# Reading an antibody interface, one change at a time

Picture a glutamate on a short loop between two strands, its negative charge carried at the end of a flexible side chain. It belongs to our target, a DUF3006 domain-containing protein from Coriobacteriales. Around it lies a mix of charged, aromatic and aliphatic residues, and our question is what an antibody should offer such a surface.

Here is the target, which may be one domain of the full protein: MRGIVDRIEEGYAVVEHDDLTFSDIPLRELSPEIAQGDCIHLVDGRWTIDRNRTESRKRHITEKMRQLFRES

And here is the starting antibody Fv: VH: QVQLQESGPGLVKPSETLSLTCAVSGYSISSRYFWGWIRQPPGKGLEWIGSIYHRGSPNYNPSLKSRVTISVDTSKNQFSLKLSSVTAADTAVYYCAGHDIRDTEIDNWGQGTLVTVSS VL: QSVLTQPPSVSAAPGQKVTISCSGSSSNIGSREVSWYQQLPGTAPKKLIYDNNKRPSGIPDRFSGSKSGTSATLGITGLQTGDEADYYCGTSDRNIGRVFGGGTKLEIK

Folding the sequences together gives this model.
């Protein structure tokens, strides 16, 4: 199961999954360095940051924002 | 429409426990809200005390964590604050609040109640 | 000191505009969404802006918000005497939970 951290508030992370559903996951169940925009997946029953997917998503967003600025 | 109303003693003696209750109407306390407390000393700014997610463990401001308990009474649709070992520095208007982690436009505050710590 | 820094006061004439700054860090504004609150004298705070730049229903478009880096800004145009209030920024902090700025008193002269 995979998801993207949408926001973090008051000890919880709101995670959007691939099927567009949401989960509220306590921060104690996530990596201490978890941040908004991180991609996560279940590995052996534990939520883990998918660092490759997180970096790929960050690059894609950055490139899309540069394209939008050029086209405006 | 969600409404919140604080209640409790307006005067508390030093070293005693400040105890407040927030009554919630128009919405279930078991919903996906953070139910929390914010205080404001007279003439000063806002300080978050802590919150509880409907069925989760409470989260507290580290500066107050050792003295704070927030709990929920689902049968009465209420949540509460206890702040132990109070001093004059705890004199403030106390607000209860509920906000939706997913619909972030929603942020409902009570009217506030002044609690004075004095002998 | 507040975790988020705001000017203690700002002032302007009716009809003019002001901006109120809110300065934080990477543990809060830099990685979290910012809200703004208006507190009229003797009342509870009321949310003016959520998710950095969105207005709740009933908030006029002369209130605006923005965020850049670790700072946020509230803009108010067409100032009215009823805008005289204290204004607070708020967000979440990785280490604390919910945090607020120290507040800015807006005086309409």
């Amino acid at each position: 199961m995979r998801g993207i951290v949408d926001r973090i508030e008051e000890g919880y992370a709101v995670v959007e999954h691939d099927d567009l559903t949401f989960s509220d996951i306590p921060l104690r169940e996530l990596s201490p360095e978890i941040a908004q925009g991180d991609c996560i997946h279940l590995v052996d029953g534990r939520w883990t940051i998918d660092r490759n997917r997180t970096e790929s998503r960050k690059r894609h967003i950055t490139e899309k924002m540069r394209q939008l600025f050029r086209e405006s | 429409q969600v409404q919140l109303q604080e209640s409790g003693p307006g005067l508390v003696k030093p070293s005693e426990t400040l105890s407040l209750t927030c009554a919630v109407s128009g919405y279930s306390i078991s919903s996906r809200y953070f139910w929390g407390w914010i205080r404001q000393p007279p003439g000063k700014g806002l300080e978050w005390i802590g919150s509880i997610y409907h069925r989760g463990s409470p989260n507290y401001n580290p500066s107050l964590k050792s003295r704070v308990t927030i709990s929920v009474d689902t049968s009465k649709n209420q949540f509460s604050l206890k702040l132990s070992s109070v001093t004059a520095a705890d004199t403030a208007v106390y607000y209860c609040a509920g906000h939706d982690i997913r619909d972030t436009e929603i942020d409902n505050w009570g009217q506030g109640t002044l609690v004075t710590v004095s002998s | 000191q507040s975790v988020l820094t705001q000017p203690p006061s700002v002032s302007a004439a009716p009809g003019q505009k002001v901006t109120i700054s809110c300065s934080g860090s990477s543990s809060n504004i830099g990685s979290r969404e910012v809200s703004w609150y208006q507190q009229l004298p003797g009342t509870a705070p009321k949310k003016l802006i959520y998710d950095n730049n969105k207005r709740p229903s009933g908030i006029p478009d002369r209130f605006s918000g923005s965020k850049s880096g670790t700072s946020a800004t509230l803009g108010i145009t067409g100032l009215q005497t009823g805008d005289e209030a204290d204004y607070y920024c708020g967000t979440s902090d990785r280490n604390i939970g919910r945090v607020f700025g120290g507040g800015t008193k807006l005086e309409i002269k």

We work with modelled complexes throughout, so both the structures and the binding outcomes are computed, not measured. Residues are numbered sequentially along each chain, not by an antibody numbering scheme. A script picks the changes, and each mutant is built on and compared with the best design so far, the parent sequence. At the outset, that parent has no reliable modelled position on the target.

## 1. Light-chain Glu33Phe

We begin with light-chain Glu33Phe, in CDR-L1. What follows is a large gain in predicted binding.

The complex now settles into a defined arrangement, with the new ring against target Arg7 and Gln36. Arginine and glutamine both end in flat groups that can lie along an aromatic face, which probably explains why phenylalanine suits this spot. This mutant becomes the parent sequence.

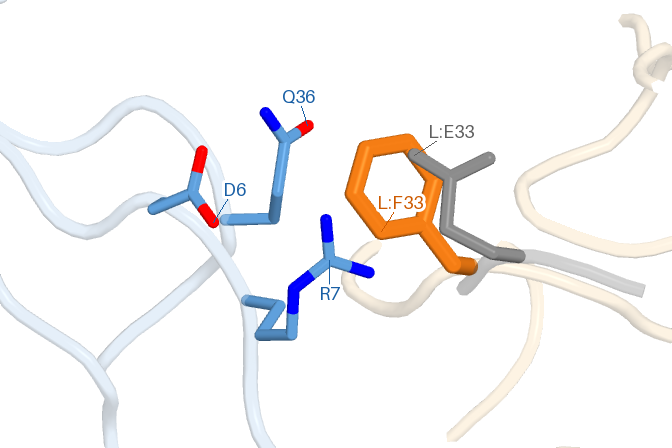
Light-chain Glu33Phe beside target Asp6, Arg7 and Gln36, with the old side chain in gray, the new one in orange and target residues in blue. Throughout, dashed lines are the polar contacts of just the one model drawn; the description keeps to bonds found in a majority of the models.

## 2. Heavy-chain Phe34Ile + light-chain Gly97Pro

Set heavy-chain Phe34Ile + light-chain Gly97Pro against the parent, and the predicted advantage goes to the mutant.

In CDR-H1, heavy-chain Phe34 touches target Glu9, Glu10 and Tyr12; the smaller isoleucine keeps Glu10 and Tyr12. In CDR-L3, the glycine has no lasting contact, whereas proline rests against target Glu10, our loop glutamate, and forms a hydrogen bond with it, backbone to backbone. Heavy-chain Ser51 also packs against Glu10 now, although light-chain Asp51 comes close to the like charge of target Glu9.

Proline may stiffen its loop in a useful shape, but we cannot divide the credit between the changes. Both are carried forward.

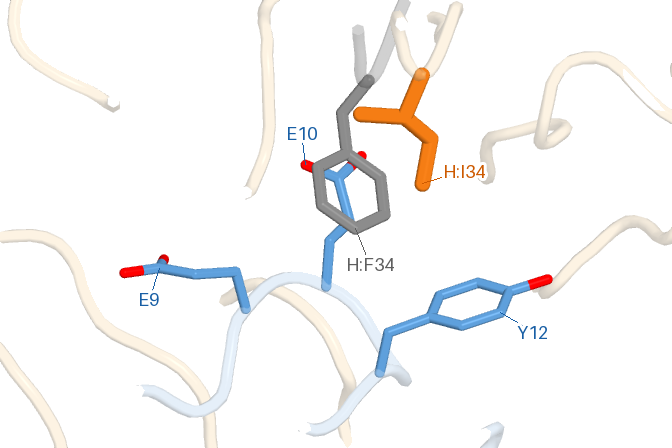
Heavy-chain Phe34Ile with target Glu9, Glu10 and Tyr12.

## 3. Heavy-chain Ser51Phe

The heavy-chain Ser51Phe mutant falls far short of the parent in predicted binding.

This CDR-H2 serine sits against target Glu10 and hydrogen-bonds to it. With phenylalanine, no dependable complex emerges. The likely reading is that we lose a hydroxyl the glutamate uses and force a large ring into a small space. Serine stays.

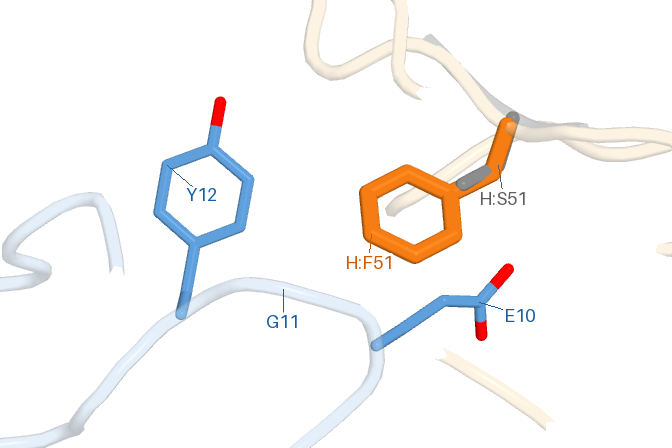
Heavy-chain Ser51Phe laid onto the parent's pose, with target Glu10, Gly11 and Tyr12.

## 4. Heavy-chain Ile101Val + light-chain Phe33Tyr

With heavy-chain Ile101Val + light-chain Phe33Tyr in place, the antibody is expected to bind about as well as before.

Heavy-chain Ile101, in CDR-H3, lies against target Glu9, Tyr12, Val14 and Asp24 and makes a backbone hydrogen bond to Arg7. Valine, a carbon shorter, only grazes them. Heavy-chain Ile34 also loses target Tyr12, and heavy-chain Asn59 loses its bond to the Glu10 backbone. Meanwhile, light-chain Tyr33 does what phenylalanine does, packing on target Arg7 and Gln36 with a backbone hydrogen bond to the latter.

The contacts thin out, yet the prediction holds, and they do not tell us why. We keep the parent.

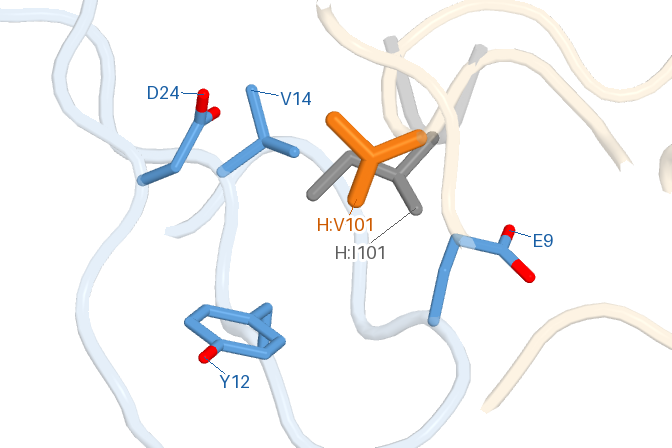
Heavy-chain Ile101Val with target Glu9, Tyr12, Val14 and Asp24.

## 5. Heavy-chain Tyr53Glu + Ile101Val

Heavy-chain Tyr53Glu + Ile101Val comes out far weaker than the parent in the prediction.

In the parent, heavy-chain Tyr53 of CDR-H2 leans on target Tyr12 and Asp24 and hydrogen-bonds to the aspartate. The mutant cannot be placed reliably. We have just seen the valine tolerated in other company, so suspicion falls on the glutamate, which would bring a negative charge up to Asp24. That remains an inference, and neither change is kept.

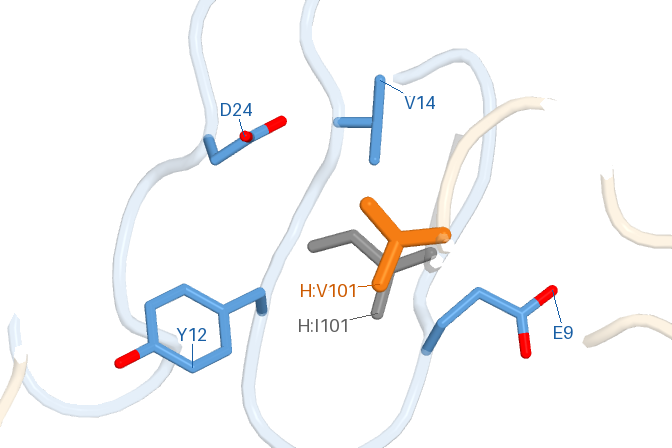
Heavy-chain Ile101Val laid onto the parent's pose, with target Glu9, Tyr12, Val14 and Asp24.

## 6. Light-chain Ser31Thr

Predicted binding strength for light-chain Ser31Thr seems level with the parent's.

Both residues touch target Ala35 from CDR-L1, but the threonine mutant lacks the serine's main-chain hydrogen bond with target Gln36. Apparently that bond is dispensable, or the extra methyl group makes up for it. With nothing gained, serine remains.

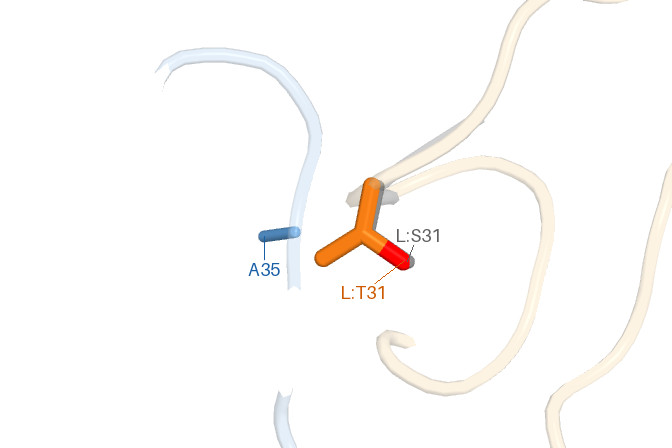
Light-chain Ser31Thr with target Ala35.

## 7. Heavy-chain Arg102Gln

Now we make heavy-chain Arg102Gln. The consequence is a large drop in predicted binding.

Consider how much this CDR-H3 arginine does. It packs against target Val14 and Phe22, hydrogen-bonds to the Phe22 backbone and forms a salt bridge with Asp24. Glutamine is shorter and neutral, and the antibody now docks differently, with Gln102 bonding to the backbone of target Leu27 and Leu30 and touching Arg28 and Pro32.

Those new contacts evidently do not compensate. Arginine's reach and charge seem to help fix the original arrangement, and we retain it.

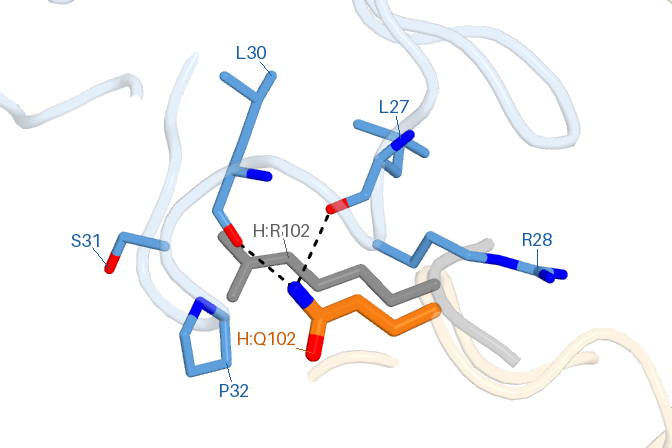
Heavy-chain Arg102Gln, with the parent laid onto the mutant's pose, beside target Leu27, Arg28, Leu30, Ser31 and Pro32.

## 8. Heavy-chain Ser51Asp

Between heavy-chain Ser51Asp and the parent, the parent has a large predicted advantage.

The modelled complex loses its definition. Aspartate is much smaller than the phenylalanine we tried here, but it replaces a hydrogen-bond donor with a negative charge right beside target Glu10. Taken together, these mutants suggest that the position needs a small, neutral donor, so we stay with serine.

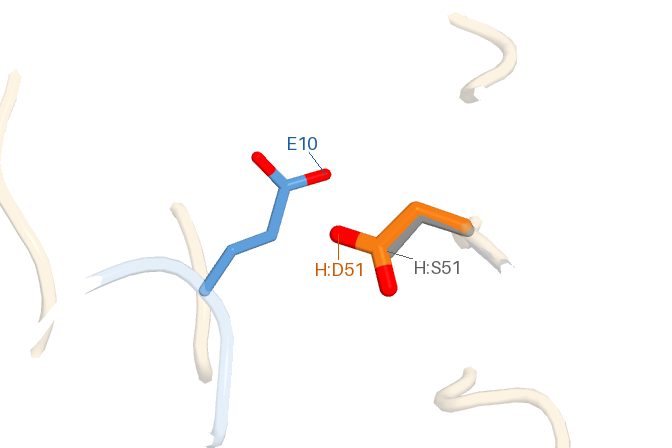
Heavy-chain Ser51Asp laid onto the parent's pose, with target Glu10.

## 9. Light-chain Phe33Asp + Pro97Gly

Light-chain Phe33Asp + Pro97Gly is predicted to underperform the parent by a wide margin.

We remove the ring from target Arg7 and Gln36 and the proline from target Glu10, and no stable placement is found. You might expect aspartate to pair with Arg7, but the starting glutamate gave no defined complex either. Losing the ring is a plausible cause, though the glycine may contribute. Both changes are dropped.

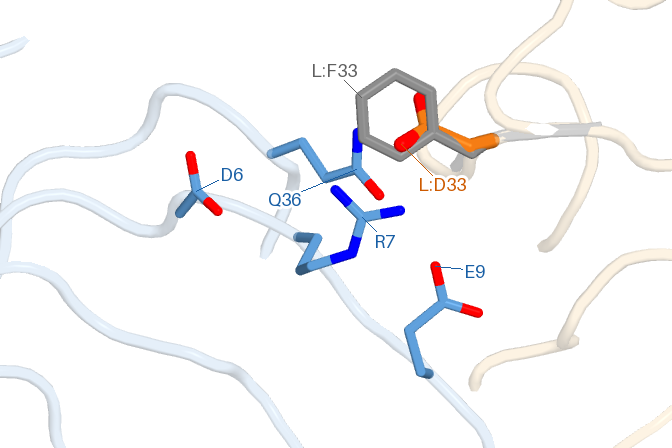
Light-chain Phe33Asp laid onto the parent's pose, with target Asp6, Arg7, Glu9 and Gln36.

## 10. Heavy-chain Asn59Tyr + Arg102Gln

Given heavy-chain Asn59Tyr + Arg102Gln, the antibody is expected to bind far less well.

The parent's heavy-chain Asn59, in CDR-H2, hydrogen-bonds to target Arg28 and the Glu10 backbone. In the mutant, the whole placement is uncertain. Since Arg102Gln is already very costly alone, we learn little about the tyrosine, except that it offers no rescue. The parent stands.

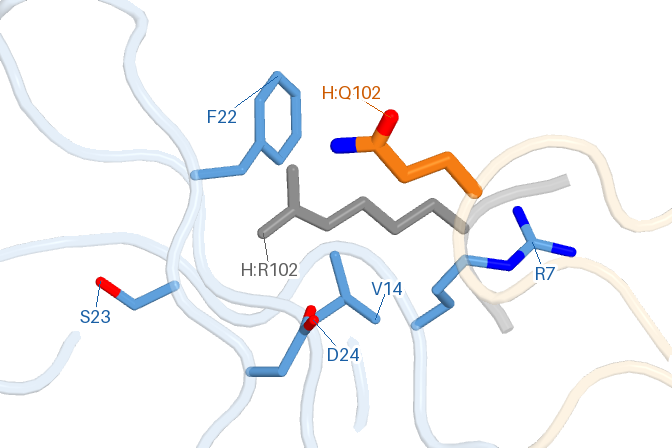
Heavy-chain Arg102Gln laid onto the parent's pose, with target Arg7, Val14, Phe22, Ser23 and Asp24.

## 11. Heavy-chain Tyr53Ile

Heavy-chain Tyr53Ile and the parent are roughly equivalent in predicted binding.

Isoleucine still packs on target Tyr12 but gives up the contact with Asp24, hydrogen bond included. So neither the ring nor its hydroxyl appears essential. Hydrophobic contact with Tyr12 may be enough, which also fits our suspicion of glutamate here. Tyrosine stays in the parent.

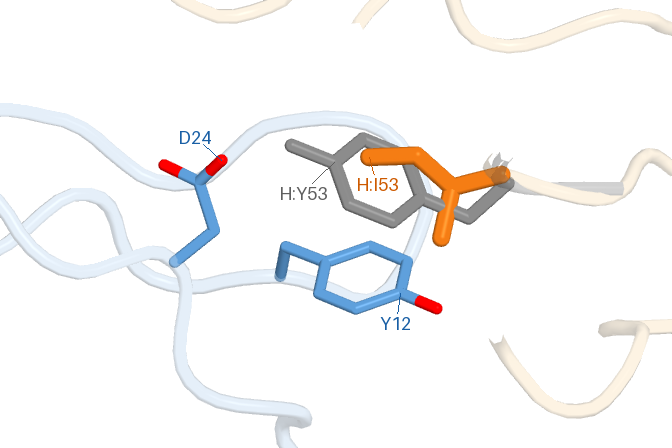
Heavy-chain Tyr53Ile with target Tyr12 and Asp24.

## 12. Light-chain Arg32Met

For light-chain Arg32Met, predicted binding strength is lower than the parent's.

Locally, little looks amiss: this CDR-L1 arginine packs on target Ile8, and methionine touches both Ile8 and Gln36. But look further out. Light-chain Ser92 gains hydrogen bonds to the backbone of target Ile8 and Glu10, while heavy-chain Ile34 trades target Tyr12 for Glu9, and heavy-chain Trp48 and Ser51 stop packing on Glu10.

The cost may come from that looser fit around the glutamate, or from losing a positive charge near an acidic surface. We keep arginine.

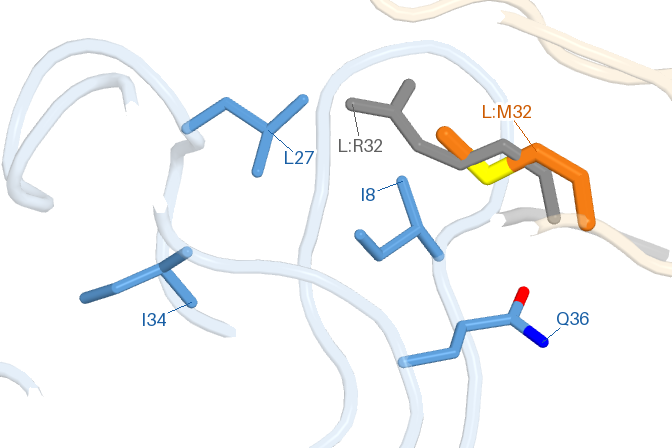
Light-chain Arg32Met with target Ile8, Leu27, Ile34 and Gln36.

## 13. Heavy-chain Ile34Pro

We alter the parent by heavy-chain Ile34Pro, and predicted binding is severely impaired.

The isoleucine rests against target Glu10 and Tyr12, as phenylalanine did before it. With proline, there is no trustworthy complex to inspect. Proline has less reach than either and constrains the backbone, so it may lose the packing and distort CDR-H1 as well. Isoleucine is retained.

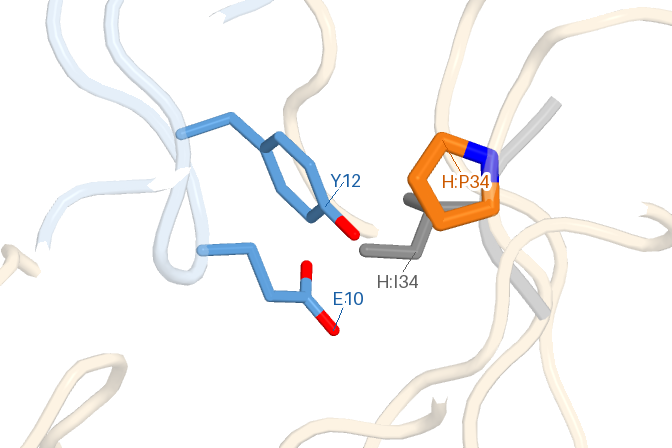
Heavy-chain Ile34Pro laid onto the parent's pose, with target Glu10 and Tyr12.

## 14. Heavy-chain Ile101Val + Arg102Gly

Compare heavy-chain Ile101Val + Arg102Gly with the parent, and the prediction heavily favors the parent.

These CDR-H3 neighbors normally cover target Tyr12, Val14, Phe22 and Asp24 between them. Shorten one and strip the other of its side chain, and the antibody finds no settled position. Earlier mutants point to the missing arginine as the likelier cause, though valine may add to it. We adopt neither.

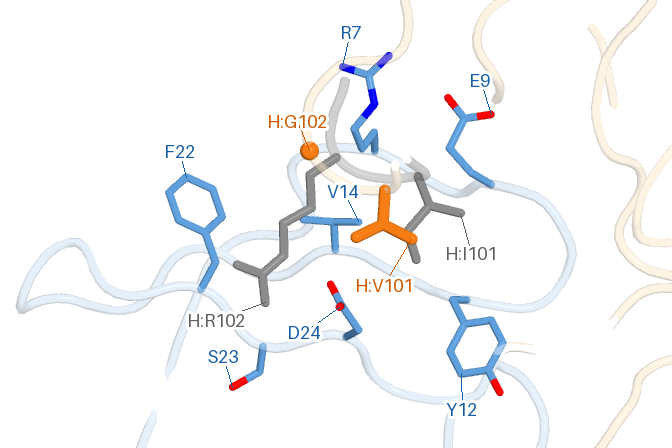
Heavy-chain Ile101Val + Arg102Gly laid onto the parent's pose, with target Arg7, Glu9, Tyr12, Val14, Phe22, Ser23 and Asp24.

## 15. Heavy-chain Arg102Asn + light-chain Phe33Arg

The heavy-chain Arg102Asn + light-chain Phe33Arg mutant trails far behind the parent in predicted binding.

Again the complex is undefined. Asparagine cannot form the salt bridge to target Asp24, and the new light-chain arginine would put a positive charge where the ring meets target Arg7. Either could be responsible, and the parent carries on unchanged.

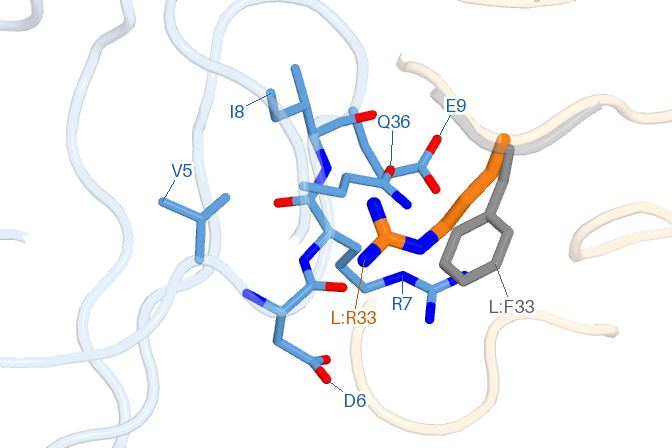
Light-chain Phe33Arg laid onto the parent's pose, with target Val5, Asp6, Arg7, Ile8, Glu9 and Gln36.

## 16. Light-chain Asp51Gly + Arg98Lys

With light-chain Asp51Gly + Arg98Lys, we expect much poorer binding than with the parent.

Light-chain Asp51, in CDR-L2, forms a salt bridge with target Arg7, despite lying near target Glu9. Glycine removes the repulsion and the bridge alike, making no steady contact. In CDR-L3, lysine keeps a salt bridge to target Glu10 but lacks the arginine's packing, and the antibody shifts to a different pose. Preserving that charge pair is evidently not enough, though we cannot say which change costs more. Neither is kept.

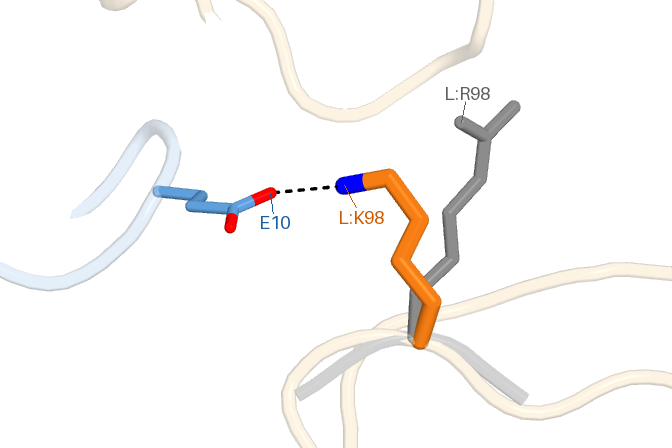
Light-chain Arg98Lys, with the parent laid onto the mutant's pose, beside target Glu10.

## What this target wants

Our best design is the second mutant, carrying light-chain Glu33Phe + Gly97Pro and heavy-chain Phe34Ile. Its modelled interface is well defined, and its predicted binding is far better than at the start.

Here is its sequence: VH: QVQLQESGPGLVKPSETLSLTCAVSGYSISSRYIWGWIRQPPGKGLEWIGSIYHRGSPNYNPSLKSRVTISVDTSKNQFSLKLSSVTAADTAVYYCAGHDIRDTEIDNWGQGTLVTVSS VL: QSVLTQPPSVSAAPGQKVTISCSGSSSNIGSRFVSWYQQLPGTAPKKLIYDNNKRPSGIPDRFSGSKSGTSATLGITGLQTGDEADYYCGTSDRNIPRVFGGGTKLEIK

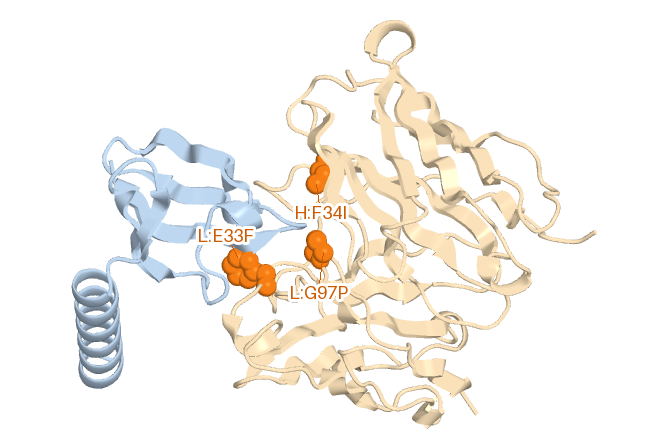
The whole final complex, with the target in pale blue, the antibody in pale orange and side chains that differ from the start as orange spheres.

Return to target Glu10. The predictions favor enclosing it with hydrogen-bond donors, heavy-chain Trp48, Ser51 and His99, and a positive partner, light-chain Arg98. Heavy-chain Ile34 and light-chain Pro97 pack against it, while heavy-chain Asn59 holds its backbone. Of these, heavy-chain Ser51 gives the clearest lesson: keep it small and uncharged.

At target Arg7 and Gln36, the predictions favor an aromatic ring at light-chain 33, with light-chain Asp51 pairing with Arg7 nearby. At target Val14, Phe22 and Asp24, they favor the long, positive heavy-chain Arg102, and beside target Ile8 they prefer arginine to methionine at light-chain 32. Target Tyr12 seems to want hydrophobic neighbors at heavy-chain 53 and 101, with some latitude in their shape.

What they discourage is bulk or negative charge at heavy-chain 51, proline at heavy-chain 34 and giving up heavy-chain Arg102. On evidence that comes partly or wholly from paired changes, they also argue against an acid at heavy-chain 53 and against trading the ring at light-chain 33 for a charge.